The starting design is a 77-residue minibinder that lays its first strand along a strand of the preprotein translocase subunit SecB, from an unclassified Massilimicrobiota.

Target sequence: MSDLVFKGFQIKKIDFQFIDEGKDNASIGYKIEKISDYSYELFLELEFIDSDRNDEKILKLCVQISGLFDFVGDDRENLEIEQIEEIVKINGSAILFPYIRALIQNITSYDTSREIIMLPAINITEVIREIDKNNQMHSKEDKID

Starting binder: QKLKSLSPDFERIFNEVLKELGGDDDDDDDDEYWYFLFIDKKGNFVPARLSEKQYKSLDLGEVARKLLRLAYKYANQ

The two are predicted to dock like this:
């Protein structure tokens, strides 16, 4: 039985700016880095521009965090690299996303010039799967197995 | 809120935006890539894959704006 163990997270970037021009949009992205055979770092980044406030300045907020994840247990050697990365990507993002959401709410709560930004409940694993599906549409499906 | 893909030709759209922003071409075989969805307020999206060089050199806000604009343009053709 192999388990994914969350070892901790780091804040990699917080960029809070008021800007003069911009249109509402958001981005969600990830990157996976292998540290060792059974140790991975998952990066999550969320950025948005909130322009629907009156004539006030437009908020641009970017938050990036990473999480360290280890595989432990006797059966971990039975996992292929692709399975390991899928588990880190899906389960790891579900662990990390609440931290990004909390950071955004906390950060925006200190600025009394605007209301707190509360992200909607997003199924981050569906977002990650959508990213993978669309990025694989042009690469061919001639995978082994 | 449902996510909806705007255009199937994401690679062409991304390459056009990359040229407009002066981003570096990916000439390294770097196996560390960022994978993004750029999403408008209606939940429509465009995916993109960025090398580490592109991520560090590009303004993601401008990437988002241009990608979404082009994806809408091509979706209406």
């Amino acid at each position: 039985m192999s388990d994914l163990v969350f070892k901790g997270f780091q804040i990699k970037k917080i960029d809070f700016q008021f800007i003069d021009e911009g249109k509402d949009n958001a981005s969600i992205g990830y990157k996976i880095e292998k540290i060792s055979d059974y140790s991975y770092e998952l990066f999550l980044e969320l950025e948005f521009i909130d322009s629907d406030r009156n004539d006030e300045k437009i908020l641009k907020l970017c938050v990036q965090i990473s999480g360290l994840f280890d595989f432990v247990g006797d059966d971990r050697e039975n996992l292929e690299i692709e399975q390991i990365e899928e588990i880190v990507k899906i389960n790891g993002s579900a662990i990390l996303f609440p931290y990004i959401r909390a950071l955004i709410q906390n950060i925006t709560s200190y600025d009394t010039s605007r209301e707190i930004i509360m992200l909607p409940a997003i199924n981050i694993t569906e977002v990650i799967r959508e990213i993978d599906k669309n990025n694989q549409m042009h690469s061919k499906e001639d995978k082994i197995d | 809120q449902k996510l909806k893909s705007l255009s199937p030709d994401f690679e062409r759209i991304f390459n056009e935006v990359l040229k407009e922003l002066g981003g570096d071409d990916d000439d390294d075989d770097d196996d560390e890539y960022w994978y993004f969805l750029f999403i408008d307020k209606k939940g429509n999206f465009v995916p993109a894959r960025l090398s580490e060089k592109q991520y560090k050199s590009l303004d993601l806000g401008e990437v988002a704006r241009k990608l979404l604009r082009l994806a809408y343009k091509y979706a209406n053709q």

Binder Y35, L37 and I39 form backbone hydrogen bonds with target Y30, I28 and A26, while binder W34 and F36 lie over the target's sheet around G29. Binder L37, F45 and P47 meet the target's helical stretch around E130, I131 and N134. In the binder's second helix, E52 pairs with target K31, and Y55 hydrogen-bonds to target K13, E45 and Q64.

All structures here are models, and every verdict on binding comes from a prediction of the interface, not an experiment. Each round mutates the baseline, the best design so far.

What happens with Y35L/F36A/L37F/R49K? The variant is predicted to bind far worse, and has no reliable pose. Three mutations fall side by side on the binder's pairing strand, shrinking the aromatics that cover target Y30 and G29 and enlarging the leucine against target I131. That plausibly spoils the fit, though no single mutation can be blamed.

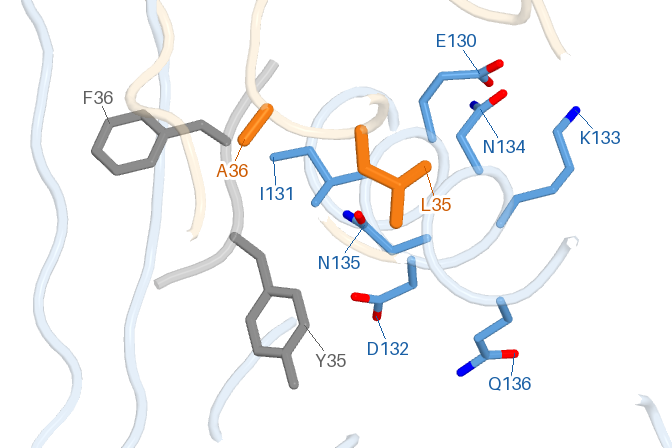
Binder F36A and Y35L, laid onto the earlier pose near target I131, N134 and N135, with old side chains gray, new ones orange and target residues blue. Dashes in these pictures mark polar contacts in a single prediction; the text counts only contacts that most of the models share.

How does Y35E/F36W/L60V fare? It is computed to be strongly unfavorable, again without a dependable pose. Binder Y35 rests against target Y30 and N135, and a charged glutamate is probably a poor substitute for that ring. The bulkier binder W36 and the trimmed V60, at the edge of the interface, cannot be judged separately here.

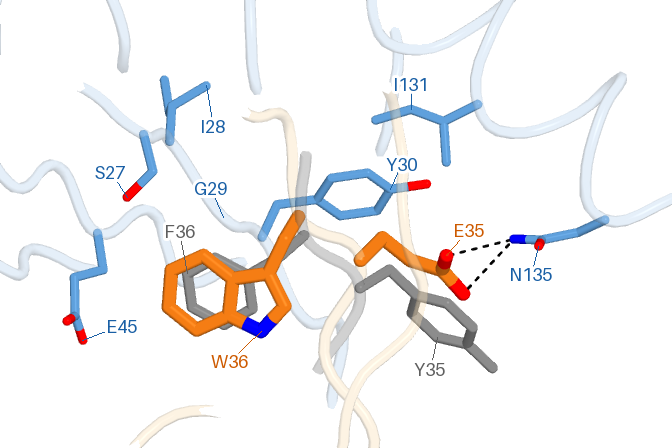
Binder Y35E and F36W, with target S27, G29, Y30 and N135.

And E11Y/Y35L/P47E? Predicted binding is much worse. Binder L35 keeps the backbone bond to target Y30 and adds contact with I131, binder E47 hydrogen-bonds to target N134, and binder Y11 grazes the target helix. These contacts do not explain the drop, although losing the tyrosine ring or the rigid proline may matter.

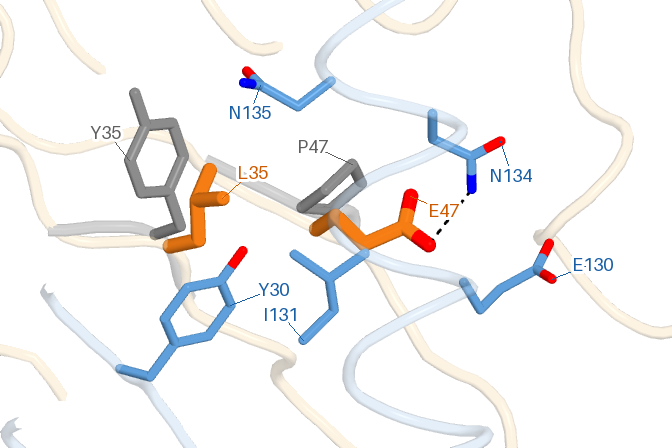
Binder Y35L and P47E, with target Y30, I131, N134 and N135.

What does L3Y/S5K/Y33K/A64L do? The combination is computed to be highly unfavorable, and no pose can be trusted. In the baseline, these binder residues only brush the target, at V127, N134, Y30/K31 and N25 respectively. So little contact leaves the cause unclear, and the damage may be to the binder's own shape.

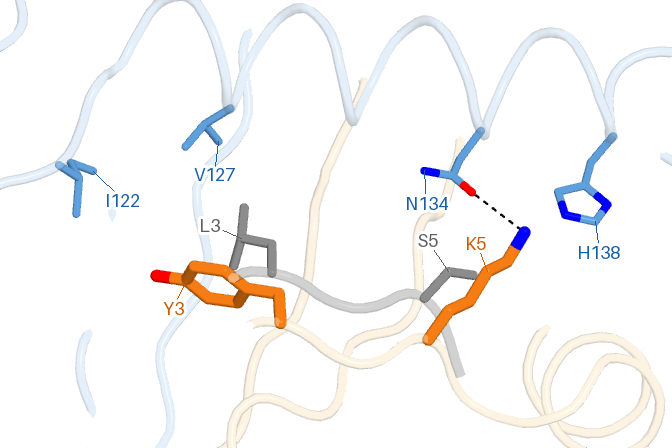
Binder S5K and L3Y, with target V127, N134 and H138.

Where does S5A/F36W/K41Q leave the design? Predicted binding is about the same, so the baseline stands. Binder W36 covers the same target patch as phenylalanine, S27 through G29 plus E45, and binder Q41 still meets target D24. Binder A5 gives up only a faint contact. Glycine has no side chain, so target G29 likely leaves room for either ring, and tryptophan alone seems unlikely to explain the second round.

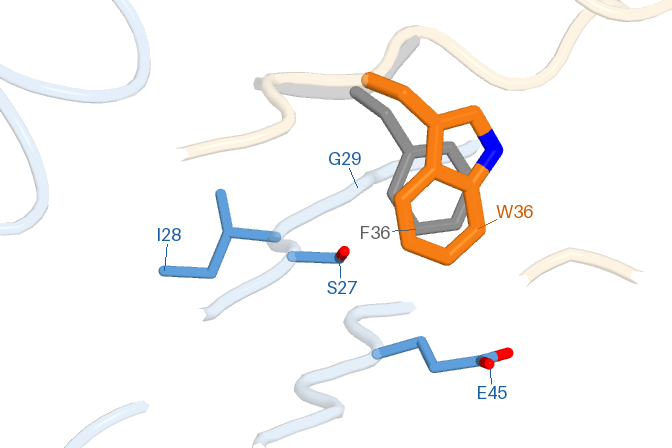
Binder F36W, with target S27, I28, G29 and E45.

What comes of L37Y/F45I/L60V? This variant is predicted to bind worse. Binder Y37 keeps its strand pairing, reaches target V127, and hydrogen-bonds to target N134 and the backbone of E130. However, binder I45 loses the phenylalanine's hold on those last two residues, while binder V60 stays marginal. The new bonds may not repay the loss of the ring on the second strand.

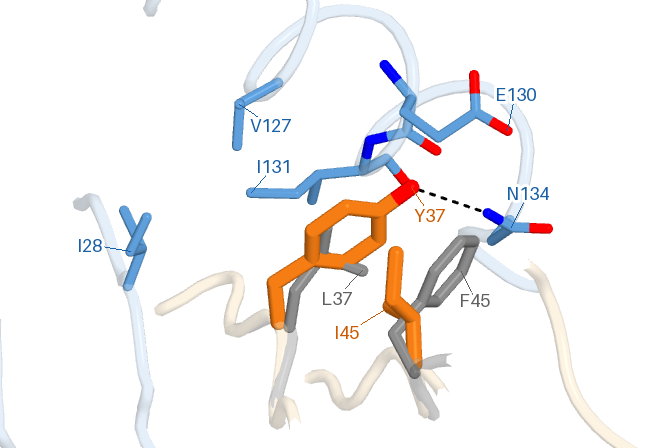
Binder L37Y and F45I, with target V127, E130, I131 and N134.

How about Y35L/L37V/L60F? The model predicts far worse binding and settles on no convincing pose. Shortening binder residues 35 and 37 together plausibly leaves gaps against target Y30 and I131, while the effect of binder F60 is unknown. Every variant lacking Y35 has fared badly, though always with other mutations present.

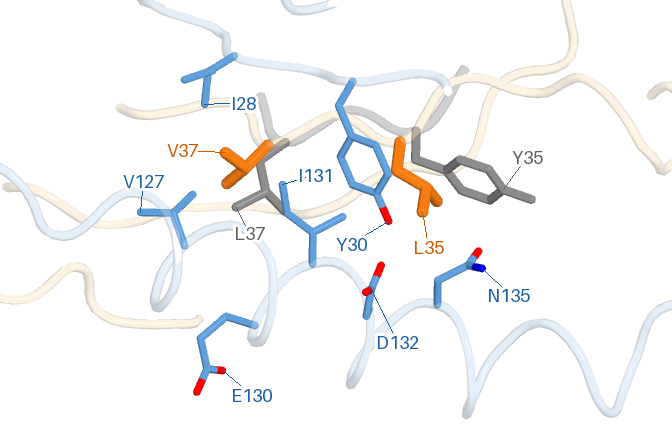
Binder Y35L and L37V, with target I28, Y30, I131 and N135.

What follows from F10P/L37M/F45Y/R69D? The set is computed to be favorable, and all four mutations enter the baseline. Binder Y45 keeps a ring and adds a hydroxyl, hydrogen-bonding to target E130 and N134. The flexible binder M37 extends to target V127 while retaining E130 and I131. In the third helix, binder D69 forms a salt bridge with target K23, where arginine made no steady contact. Binder I39 also gains contact with target I28, whereas P10 largely gives up target N134. The credit cannot be divided among them.

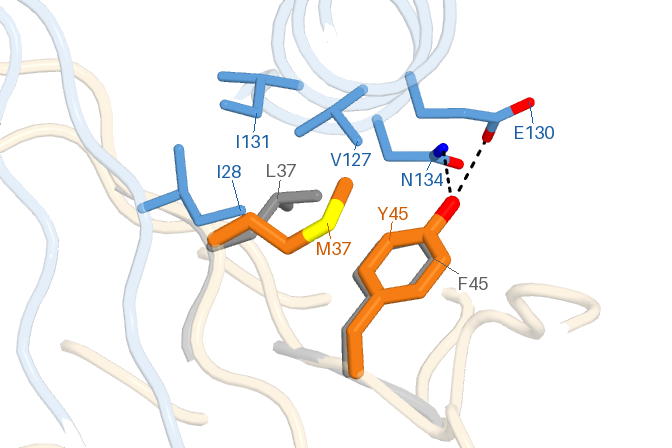
Binder L37M and F45Y, with target V127, E130, I131 and N134.

Does F36W/M37L/F38V/G61S change the picture? It is computed to be roughly neutral, and is not kept. Binder W36 again lies over target G29, and binder S61 gains a hydrogen bond to target K60. Meanwhile binder L37 loses target E130, and the smaller V38 only skims target S27. Gains and losses may cancel.

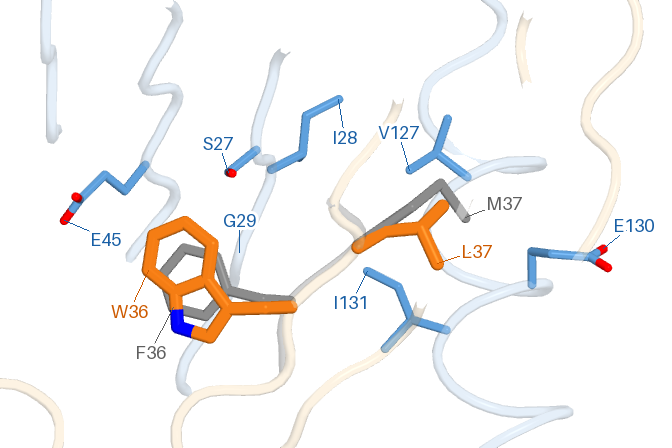
Binder M37L and F36W, with target G29, E45, V127 and I131.

What is the effect of M37L/P47V/A48F? Binding is predicted to be worse. Binder L37 no longer reaches target V127, V47 adds contact with target I131, and F48 finds no steady partner where alanine sat close to target N135. The salt bridge from binder D69 to target K23 also disappears. Since leucine was tolerated in the previous round, the second-strand mutations are the likelier cause.

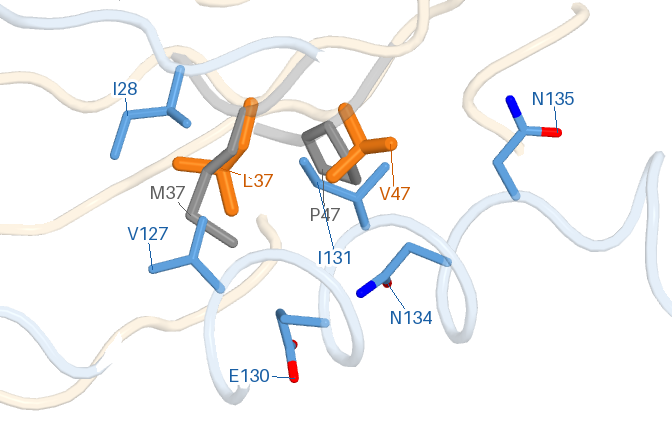
Binder M37L and P47V, with target V127, I131, N134 and N135.

What about P8E/G61S/R65E? The result is predicted to bind better and becomes the baseline. Where glycine hardly met the target, binder S61 makes a backbone hydrogen bond with target E47, touches I49 and hydrogen-bonds to K60. Binder E65 lies against target K23, where an acid should be more welcome than arginine. Binder F36 gains a backbone bond to target N135, and E8 makes no steady contact. G61S also appeared in a neutral round, so its benefit may depend on its company.

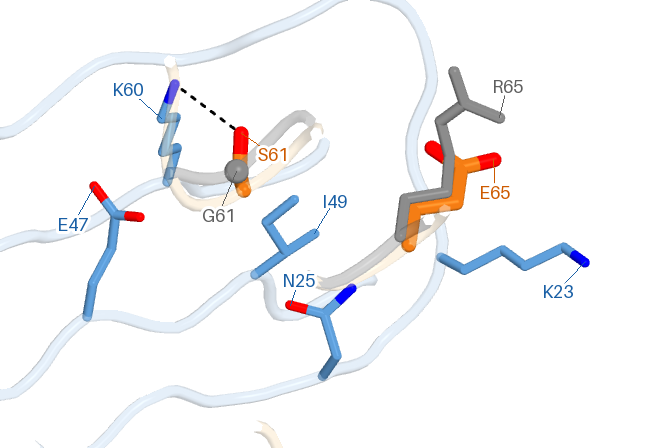
Binder G61S and R65E, with target K23, E47, I49 and K60.

How does the baseline respond to E11K/E32A/K41I/A48Y? The mutations are computed to be very unfavorable. Binder A32 removes a like-charge encounter with target E33, and K11 meets target H138. But binder I41 cannot keep the lysine's salt bridge to target D24, and Y48 loses the alanine's backbone bond to target N135. Binder F36, F38 and I39 shed contacts too. Both aromatics tried at binder position 48 accompany a decline, suggesting that it needs to stay small.

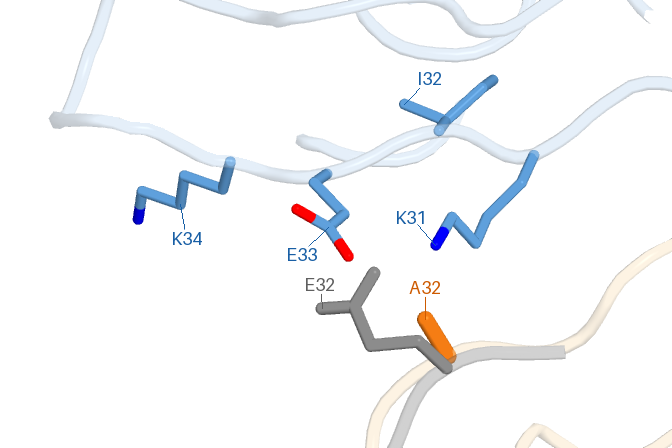
Binder E32A, with target K31, I32, E33 and K34.

What do we get from I39R/D40M/R49Q? Much worse binding is predicted. Binder R39 keeps the backbone pairing with target A26 but loses the isoleucine's hydrophobic contact with target I28. Binder M40 drifts from target D24 and N25, and Q49 remains peripheral. Farther off, binder F36 and A48 both lose their bonds to target N135, which suggests a disturbance spreading along the interface.

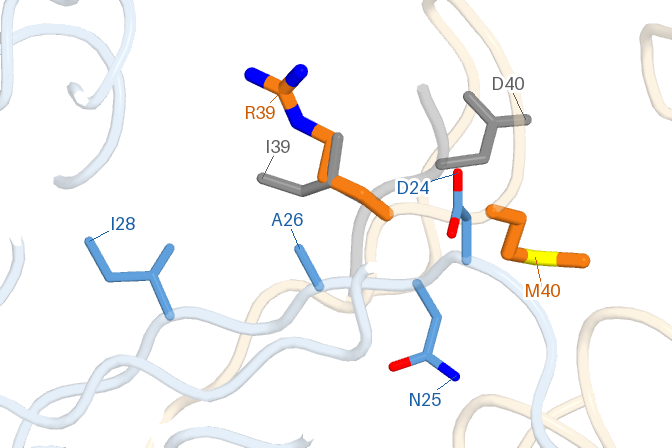
Binder I39R and D40M, with target D24, N25, A26 and I28.

Where does L3F/F36L/D40Y/K41F land? It is computed to be unfavorable. Binder F3 gains contact with target E126, V127 and E130, but L36 retains only target G29 from the patch that phenylalanine covered. Binder F41 abandons target D24, and Y40 adds little. New packing at the edge apparently fails to offset these losses.

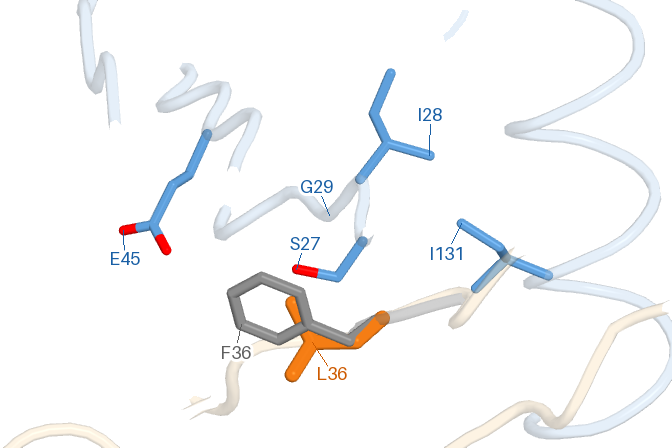
Binder F36L, with target S27, I28, G29 and E45.

And if the mutations are P10S/F36M/Y45K/L60R? Predicted binding becomes far worse. Binder M36, like leucine, touches only target G29, while S10 leaves the interface. Binder K45 trades the tyrosine's hydrogen bonds for a salt bridge with target E130. Binder R60 pairs with target E45 but sits near the like charge of target K13, which loses its bond to binder Y55. The new charge pairs seem to be poor compensation for the rings.

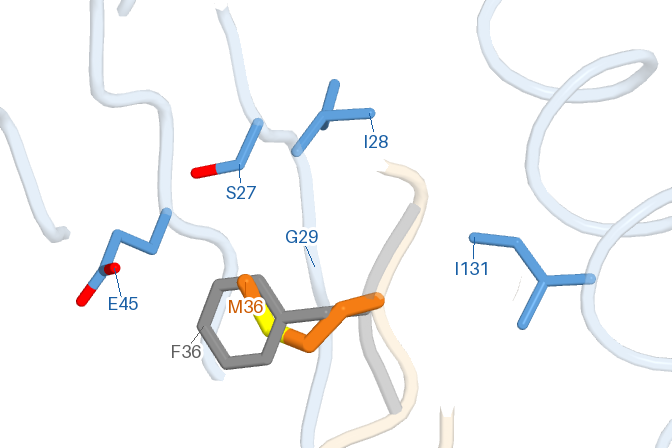
Binder F36M, with target S27, I28, G29 and E45.

What does F14Y/E32D/D59E bring? Although each substitution is conservative, the variant is predicted to bind far worse, and its pose shifts. Binder D32 leaves target E33, binder E59 loses the salt bridge to target K60, and Y14 stays off the interface. Contacts along the pairing strand thin out as well. What triggers the shift is unclear.

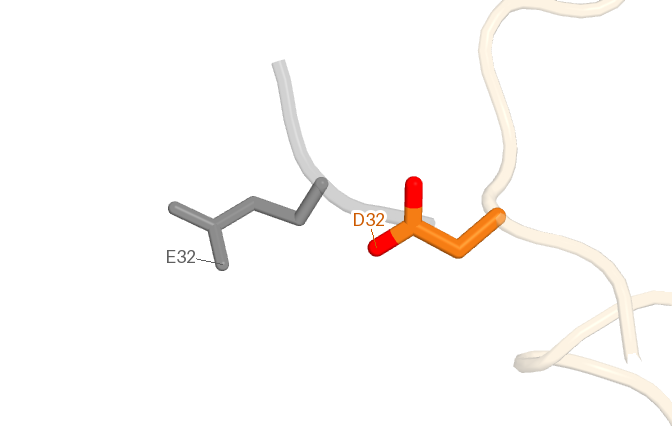
Binder E32D, with the old binder laid onto the new pose and no target residue close enough to draw.

How does E32H/K41R/D59N compare? Predicted binding is essentially unchanged, and the baseline stays. Binder H32 touches target E33 without the like-charge repulsion, and R41 preserves the salt bridge to target D24. Binder N59 gives up the bridge to target K60, and F36 loses its bond to target N135. Neither interaction appears indispensable, so losing them probably does not account for the previous round.

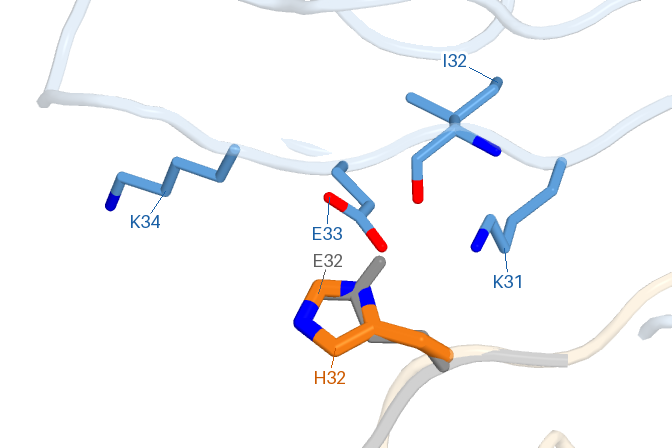
Binder E32H, with target K31, I32, E33 and K34.

The best design overall therefore carries P8E/F10P/L37M/F45Y/G61S/R65E/R69D. It is predicted to bind far better than the start, with a confidently modelled interface.

Final binder: QKLKSLSEDPERIFNEVLKELGGDDDDDDDDEYWYFMFIDKKGNYVPARLSEKQYKSLDLSEVAEKLLDLAYKYANQ

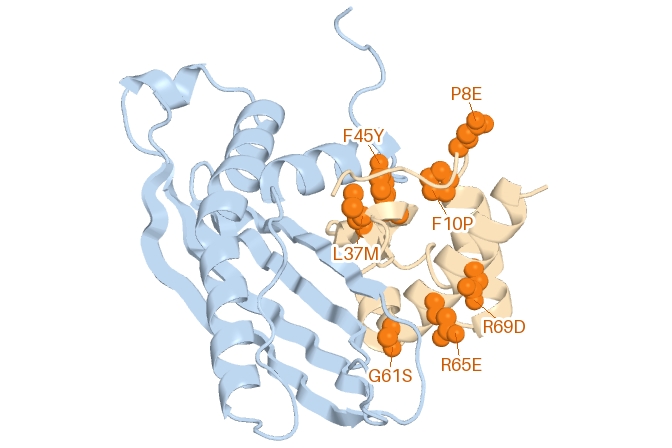
The final complex, with the target pale blue, the binder pale orange and side chains that differ from the start as orange spheres.

The predictions favor a binder strand paired with target A26, I28 and Y30. Along it, they favor tyrosine at binder position 35, phenylalanine or tryptophan at 36 over target G29, methionine or leucine at 37 against target I131, and isoleucine at 39. Binder W34, E52 and Y55 also hold the target's sheet, but are never varied. On the second strand, the preference is for Y45 facing target E130 and N134, with proline at 47 and a small residue at 48.

Around this core, the favored design has a basic binder residue at 41 for target D24, serine at 61 near target K60, and acids at 65 and 69 for target K23. Because the mutations come in groups, these preferences are inferences. The predictions argue against replacing the central aromatics with aliphatic or charged side chains, adding bulk at binder position 48, or giving up the fit of the strand for extra contacts at the rim.